User: The target is the C-terminal domain of a bacterial protein from the activator of Hsp90 ATPase homologue 1/2-like family, and the binder is a nanobody.

Target: MKGNLQFDFLVDKDNNTLTIVREFNAERQLVWDCYTKLEFLDKWFAPKPFTTKTKSMDFKNGGHWHYAMIDPEGPEYWGYTEYYDVNPIDYYRSIDSFCDSEGTINQELPTANWKVTFTDKGENAIVTTVVSYDSLNELEAVINMGMEEGMLSTLEKLDELLVALKK

Starting nanobody: DVQLVESGGGLVQPGGSLRLSCAASESTSIVLLMAWYRQGPGEQRELVAVISWRRGPGYADSVKGRFTISRDNAKNMVYLLMSNLRPEDTAVYYCNRNDQGPWGQGTQVTVSS

Predicted structure:
Amino acid sequence: MKGNLQFDFLVDKDNNTLTIVREFNAERQLVWDCYTKLEFLDKWFAPKPFTTKTKSMDFKNGGHWHYAMIDPEGPEYWGYTEYYDVNPIDYYRSIDSFCDSEGTINQELPTANWKVTFTDKGENAIVTTVVSYDSLNELEAVINMGMEEGMLSTLEKLDELLVALKK
Amino acid sequence: DVQLVESGGGLVQPGGSLRLSCAASESTSIVLLMAWYRQGPGEQRELVAVISWRRGPGYADSVKGRFTISRDNAKNMVYLLMSNLRPEDTAVYYCNRNDQGPWGQGTQVTVSS
């Protein structure tokens, strides 16, 4: 039952990290595929009411994901993810950067370092996401910008996608 | 549709402080990015500061250590706290969700020596 699925948003101010623990009603392989394949990411990654559009993706060590979150009103929010330490169905790490539509990373703007870990819980899967920031000020800014609400929104879209995929 | 209204500008002496505010005309529950831009006399509009929902805040080199961008999630307000102001900070300041407009009226900041 969806109402009993784990969701934790944990702040560690000593280490400047956010940890999101999210249980999904789907097997680990399917959840892994939803995080690592563009055809699935395009359906859930952006919080409502935004959509995701992948320009290019190569999921591997040293690979990338060049994408935008699209506002129905017009604005586009480009991102560039670089993958490393990829261990299929177990975990991966990435660096998430601001970029333009051509994939040029904005070197003056900050990045975020992510670790995404997938574990089994019976027939379900748990995804543990750790986001690391360089300072407490950066961590607090993201929290105050509404990261918890944003993550909840996008992960609820993933719940909906998983229901559709299991049919 | 979200309209953004800037306020808080004024006349201040060098070394002074101001806090600019950016108010949305409609409440939205999720904001991916907000940024402050400025345009001085005869100059191009330039990025000053950015805050986003997943990455930490960023600043133009000319204002690092003096300006702070922040958001009050409960109030749906974005702020630019400007301290140790200099004459070269004189400009019309705009907030926007990206660099493509539409642009509001902005708020004038004048730092007079």
């Amino acid at each position: 039952m969806k109402g009993n699925l784990q969701f934790d948003f944990l702040v560690d101010k000593d280490n400047n990290t956010l940890t999101i623990v999210r249980e999904f009603n789907a097997e680990r392989q399917l959840v892994w595929d939803c995080y690592t394949k563009l055809e699935f990411l395009d359906k859930w990654f952006a919080p409502k009411p935004f959509t995701t559009k992948t320009k290019s993706m190569d999921f591997k060590n040293g690979g990338h994901w060049h994408y935008a979150m699209i506002d129905p009103e017009g604005p586009e929010y480009w991102g560039y993810t670089e993958y490393y330490d990829v261990n299929p169905i177990d975990y991966y790490r990435s660096i998430d950067s601001f970029c333009d539509s051509e994939g040029t990373i904005n070197q003056e703007l900050p990045t975020a370092n992510w670790k995404v870990t997938f574990t089994d819980k019976g027939e379900n899967a748990i995804v543990t996401t750790v986001v690391s920031y360089d300072s407490l000020n950066e961590l607090e800014a993201v929290i105050n910008m509404g990261m918890e609400e944003g993550m909840l929104s996008t992960l609820e879209k993933l719940d909906e996608l998983l229901v559709a995929l299991k049919k | 549709d979200v309209q953004l209204v800037e306020s808080g500008g004024g006349l201040v002496q060098p070394g002074g402080s101001l806090r600019l505010s950016c108010a949305a005309s409609e409440s939205t529950s999720i904001v991916l990015l907000m940024a402050w831009y400025r345009q001085g006399p005869g100059e191009q509009r330039e990025l000053v500061a950015v805050i986003s929902w997943r990455r930490g805040p960023g600043y133009a080199d000319s204002v690092k250590g003096r300006f702070t961008i922040s958001r009050d999630n409960a109030k749906n307000m974005v702020y630019l706290l400007m301290s140790n102001l200099r004459p070269e900070d004189t400009a019309v300041y705009y907030c926007n969700r990206n660099d493509q407009g539409p642009w509001g009226q902005g708020t004038q900041v004048t730092v007079s020596s």

Where is the site?

Model: It spans target strands carrying Y67, Y77, D96, F98 and W114, a helical stretch from N137 to M151, and loops around P47 and L109. Numbering is sequential along each chain and follows no antibody scheme. All structures and changes in binding here are computed, and none is measured. Each step is compared with the template, the best design so far.

User: What does P57A do in the binder's CDR2?

Model: It is predicted to be strongly deleterious. P57 rests against the target's E138 and A141, and with alanine no reliable complex emerges. Alanine may offer this helix too little, though that is only an inference. The template keeps proline.

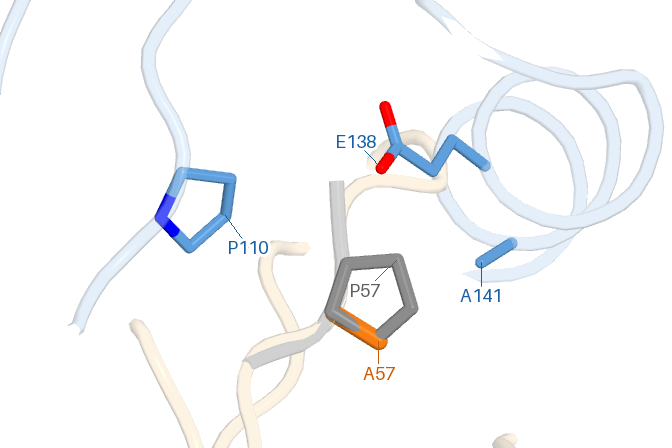
P57A overlaid on the template's pose near target E138 and A141, with the old side chain gray, the new one orange and target residues blue. Here and below, any dashes link polar atoms that lie close in one sampled model; only those that persist from model to model count as bonds in the text.

User: And S52L, in the same loop?

Model: This is expected to hurt badly. The binder's small S52 lies against target F98, while the leucine variant has no dependable placement. Crowding is a possible cause, and serine stays.

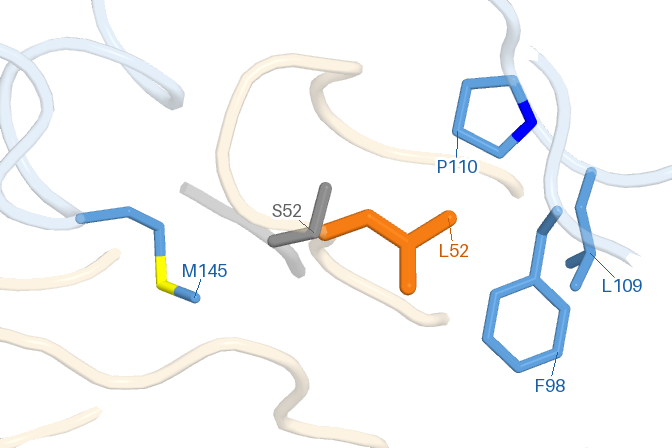
S52L with target F98, L109, P110 and M145.

User: How does N98E fare in CDR3?

Model: It is predicted to be very harmful and is dropped. The binder's N98 only grazes target P75 and E76, yet the variant cannot be placed with confidence. Such light contacts explain little, although a new negative charge near E76 could be unwelcome.

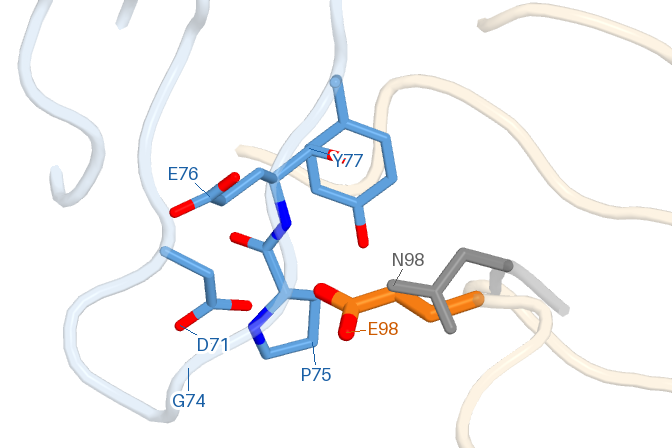
N98E overlaid on the template's pose near target D71, P75, E76 and Y77.

User: What about L32P in CDR1?

Model: The mutation is predicted to be severely deleterious. L32 nestles among the target's P47, F50, M69 and Y77, and proline leaves the binding mode uncertain. It probably gives up hydrophobic packing and may also distort the loop, so leucine remains.

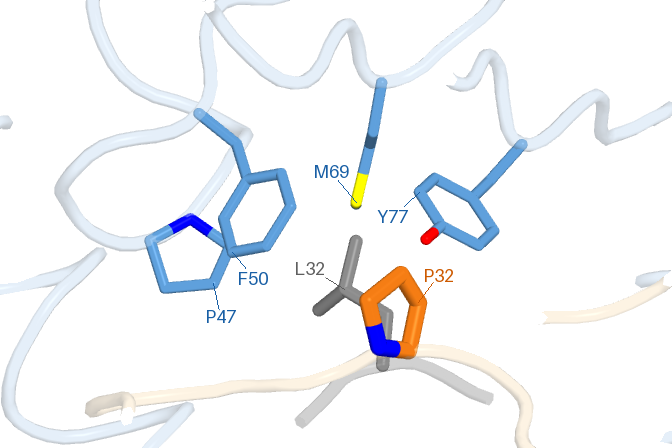
L32P overlaid on the template's pose near target P47, F50, M69 and Y77.

User: What happens with R54L/R97L, in CDR2 and CDR3?

Model: The pair is predicted to be beneficial and enters the template. The binder's R54 packs against target F45 and W114, hydrogen bonds to Y67 and forms a salt bridge with D96. L54 lies against W114 and M147 instead, retaining the backbone hydrogen bond to Y133. At binder position 97, leucine loses a salt bridge to target D71 and only brushes Y77, where arginine packs.

A nonpolar side chain may suit the surroundings of W114, especially as the binder's R55 already pairs with D96. Neither mutation can be credited separately.

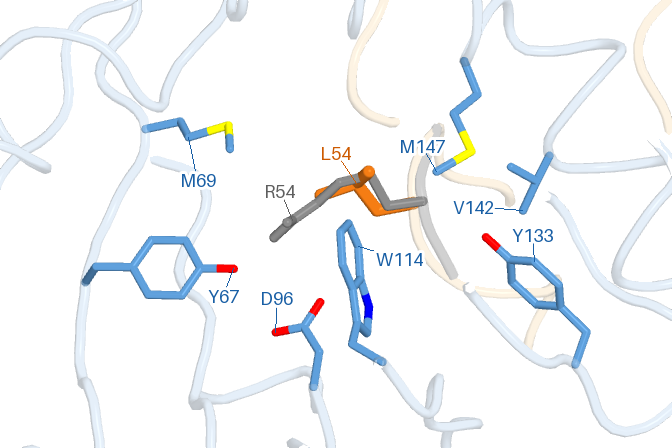
R54L with target Y67, D96, W114, Y133 and M147.

User: How about L32H/G56Y, in CDR1 and CDR2?

Model: Together they are expected to hurt greatly, so both are discarded. No trustworthy pose is found. Histidine brings polarity to the binder's hydrophobic L32 position, and tyrosine adds bulk where G56 lightly touches target F98, P110, Y133, E138 and V142. Either could be responsible.

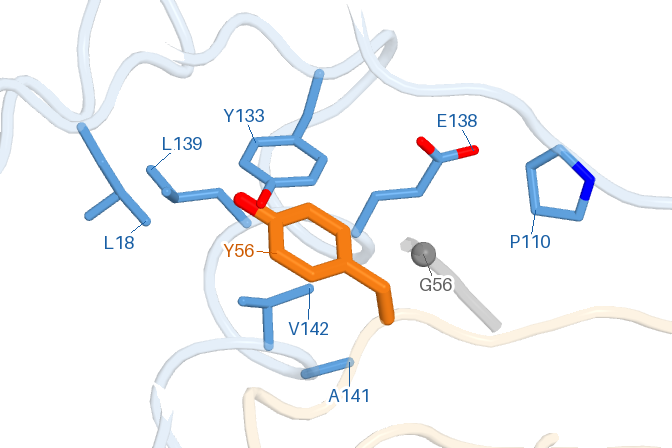
G56Y overlaid on the template's pose near target P110, Y133, E138 and V142.

User: And L54R/P57T?

Model: This step is predicted to be highly harmful, and the template stands. The complex becomes too uncertain to read new contacts. The binder gives up leucine against target W114 and M147, and proline against E138 and A141. Since the starting design accommodates R54, threonine is a suspect, but it is not tested alone.

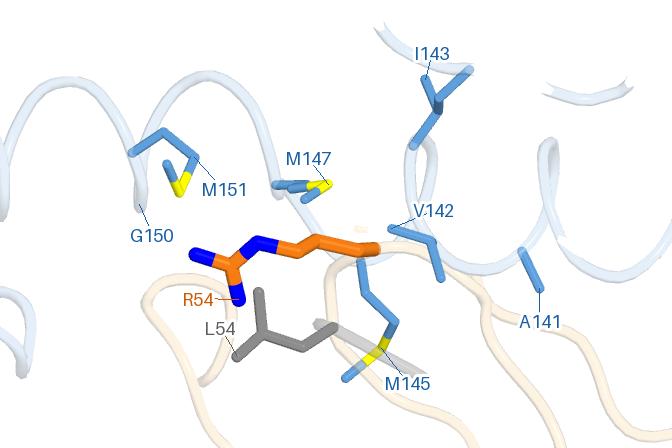
L54R overlaid on the template's pose near target V142, M145, M147 and M151.

User: What does M34L/S52A do, in CDR1 and CDR2?

Model: It is predicted to be strongly deleterious and is not kept. The binder's L34 packs against target M145, which M34 barely reaches, and A52 still meets F98. Elsewhere, binder Q100 loses its hydrogen bond to the E76 backbone, while N98 gains a backbone hydrogen bond to Y77 and R55 reaches P110 and T111. These shifts do not readily explain so large a loss.

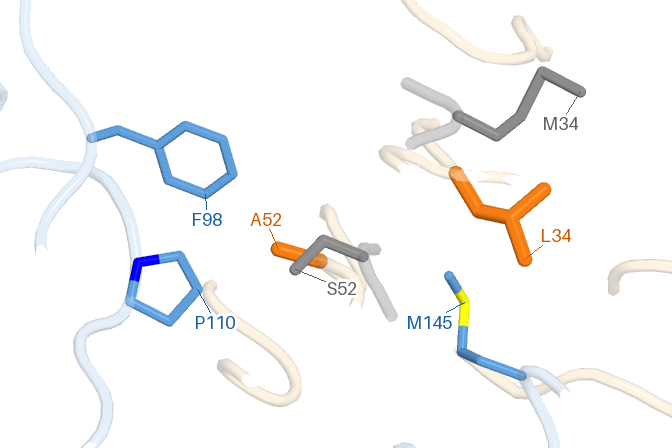
M34L/S52A with target F98, P110 and M145.

User: What about I30F in CDR1?

Model: It is expected to help, and F30 joins the template. Isoleucine packs only against target P47. Phenylalanine keeps that contact and extends to G146, E149 and G150. Glycines leave the backbone exposed, which plausibly gives a flat ring a good surface to lie on.

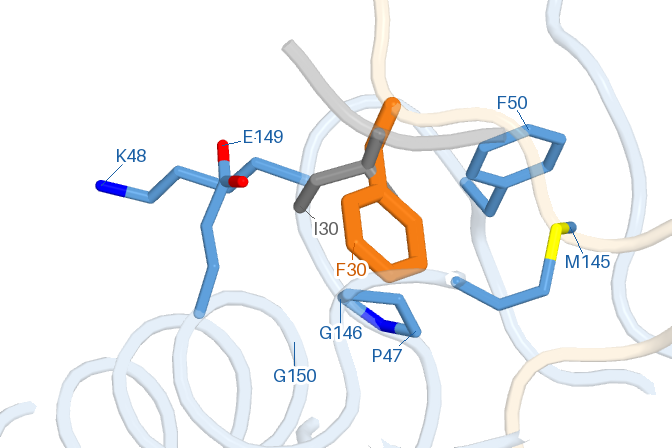
I30F with target P47, G146, E149 and G150.

User: How does P57Y/Q100N fare, in CDR2 and CDR3?

Model: The combination is predicted to be harmful and is set aside. The binder's Y57 keeps target A141 but trades E138 for N137. The shorter N100 scarcely touches P75 and loses glutamine's hydrogen bond to the E76 backbone. Either change could outweigh the packing gained between binder L47 and target L109.

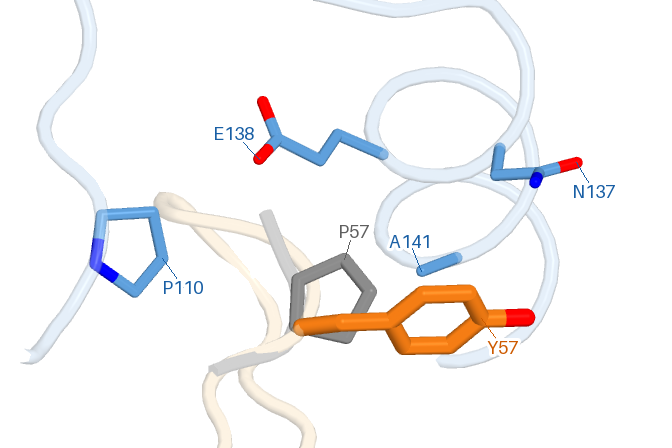
P57Y with target N137, E138 and A141.

User: And G58S in CDR2?

Model: It is expected to hurt substantially, so glycine stays. G58 only skims target L109 and P110, whereas serine packs against both and hydrogen bonds to the E108 backbone. Binder V31 and M34 also gain packing on M145, and N98 a backbone hydrogen bond to Y77, but Q100 loses its bond to E76. The local gains do not account for the result; perhaps the loop needs glycine's backbone freedom.

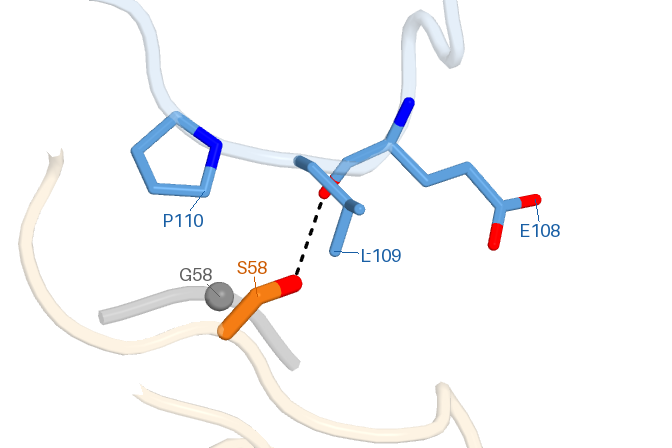
G58S with target E108, L109 and P110.

User: What comes of F30Y/L54S?

Model: This pair is predicted to be very deleterious and is dropped. The binder's Y30 preserves phenylalanine's contacts and adds a hydrogen bond to the target's G146 backbone. S54 keeps the backbone bond to Y133 but no longer packs against W114 or M147. Binder R55 also loses its hydrogen bond to Y67, and N98 its packing on Y77. Shrinking position 54 seems the likelier cause, though the two mutations are not separated.

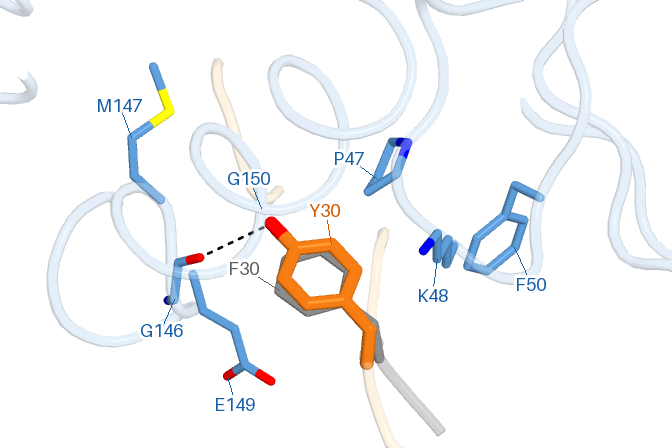
F30Y with target P47, G146, E149 and G150.

User: What about F30S alone?

Model: Serine is predicted to be very harmful here, and F30 remains. The ring's contacts with target P47, G146, E149 and G150 give way to a faint touch on F50. Binder L32 also loses P47, and N98 loses Y77. New packing by L47 on target L109 and W53 on M145 apparently cannot replace this nonpolar cover.

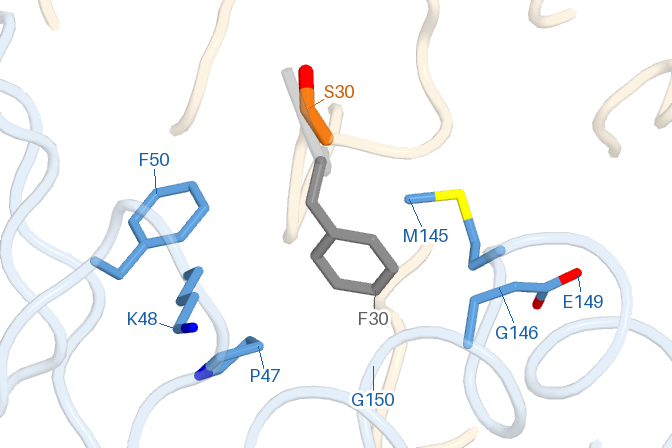
F30S with target P47, F50, G146, E149 and G150.

User: And L32A?

Model: It is expected to hurt considerably and is rejected. Alanine retains target Y77 but loses P47, F50 and M69. Binder S29 and V31 pick up F50, and V31 also Y77, while L33 loses Y77, I51 loses A141 and L54 loses M147. Leucine therefore seems to help seat both CDR1 and CDR2.

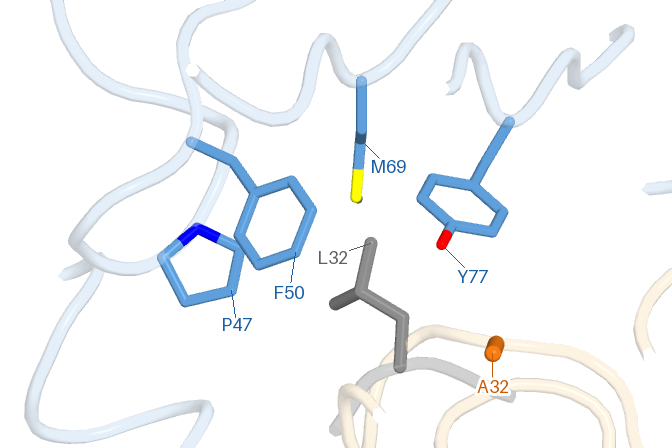
L32A with target P47, F50, M69 and Y77.

User: What does P57D do?

Model: It is predicted to be helpful, so the template takes D57. Aspartate keeps proline's contacts with target E138 and A141, adds N137 and hydrogen bonds to the E138 backbone. That bond may outweigh the nearby like charge of E138. It would also explain why alanine, whose side chain cannot hydrogen bond, fares so differently.

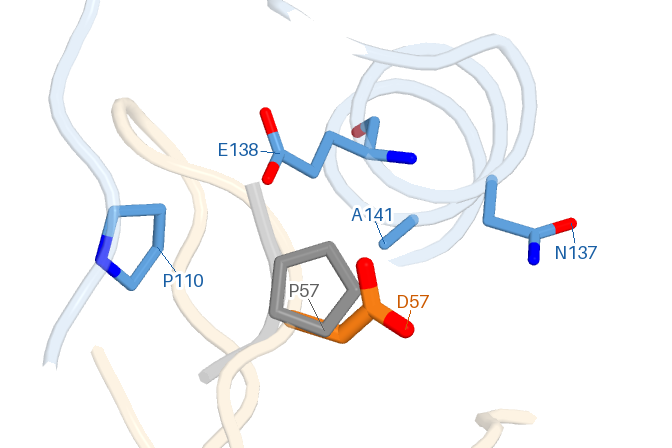
P57D with target N137, E138 and A141.

User: How about F30P?

Model: This is predicted to be neutral, and the template keeps phenylalanine. Proline leaves target P47, G146, E149 and G150 for P49 and F50. Binder S29 also settles against those two residues and hydrogen bonds to D71, while L54 loses M147. CDR1 seems to find an alternative grip, something serine at position 30 does not achieve on the earlier template.

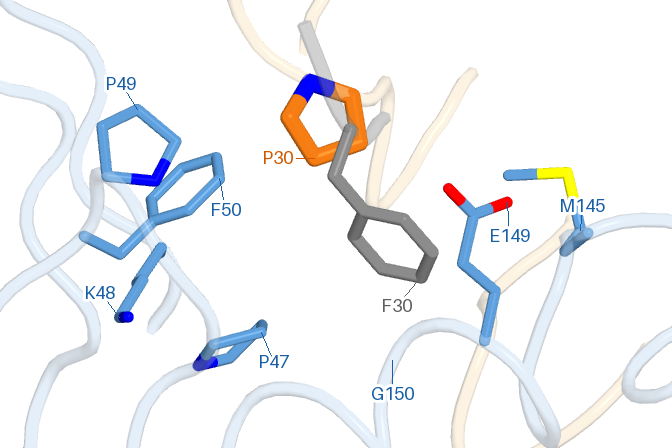
F30P with target P47, P49, F50, E149 and G150.

User: And F30M/L32A?

Model: The pair is expected to hurt and is not adopted. The binder's M30 holds target G146, E149 and G150 but loses P47, and A32 again keeps only Y77. Binder S29 and V31 gain F50, and V31 also P47, perhaps compensating in part. The loss fits the earlier L32A result, but methionine's own effect is unresolved.

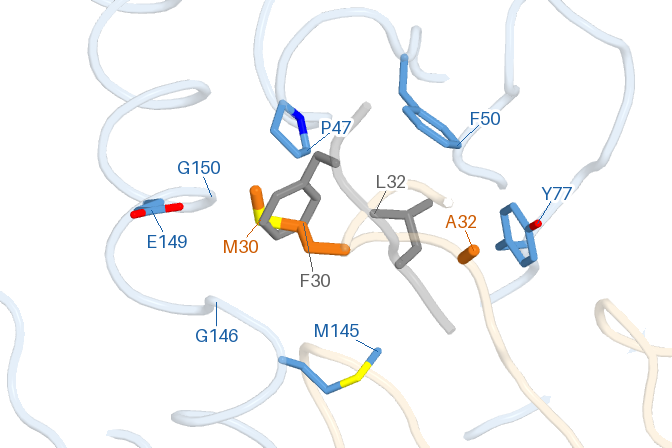
F30M/L32A with target P47, F50, Y77, G146 and G150.

User: Which design comes out best overall?

Model: The one carrying I30F/R54L/P57D/R97L. It has a confidently modelled interface and is predicted to bind far better than the starting nanobody.

Final design: DVQLVESGGGLVQPGGSLRLSCAASESTSFVLLMAWYRQGPGEQRELVAVISWLRGDGYADSVKGRFTISRDNAKNMVYLLMSNLRPEDTAVYYCNLNDQGPWGQGTQVTVSS

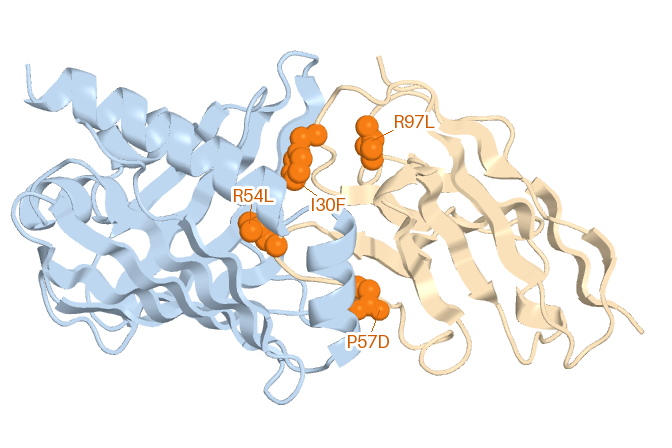
The whole final complex, with the target pale blue, the binder pale orange and side chains that differ from the start as orange spheres.

User: What does this target want from a binder?

Model: The predictions favor nonpolar packing from CDR1: leucine at binder position 32 against target P47, F50, M69 and Y77, and phenylalanine at 30 over P47 and the helix around G150. Proline at 30 does about as well through different contacts.

In CDR2 they favor leucine at 54 against target W114 and M147, though it arrives together with R97L, and aspartate at 57 bonding to the E138 backbone. The binder's W53 against M69 and M151, R55 paired with D96, and R71 against M145 also contribute to the modelled interface, but are never varied. Binder Q100 supplies a hydrogen bond to the E76 backbone that several weaker variants lack.

The predictions argue against alanine or proline at binder position 32, serine at 30, alanine at 57 and glutamate at 98. They also favor keeping S52, G56 and G58 small, although the evidence for G56 comes from a double mutation. Added contacts alone are no guarantee of a predicted gain, as G58S shows.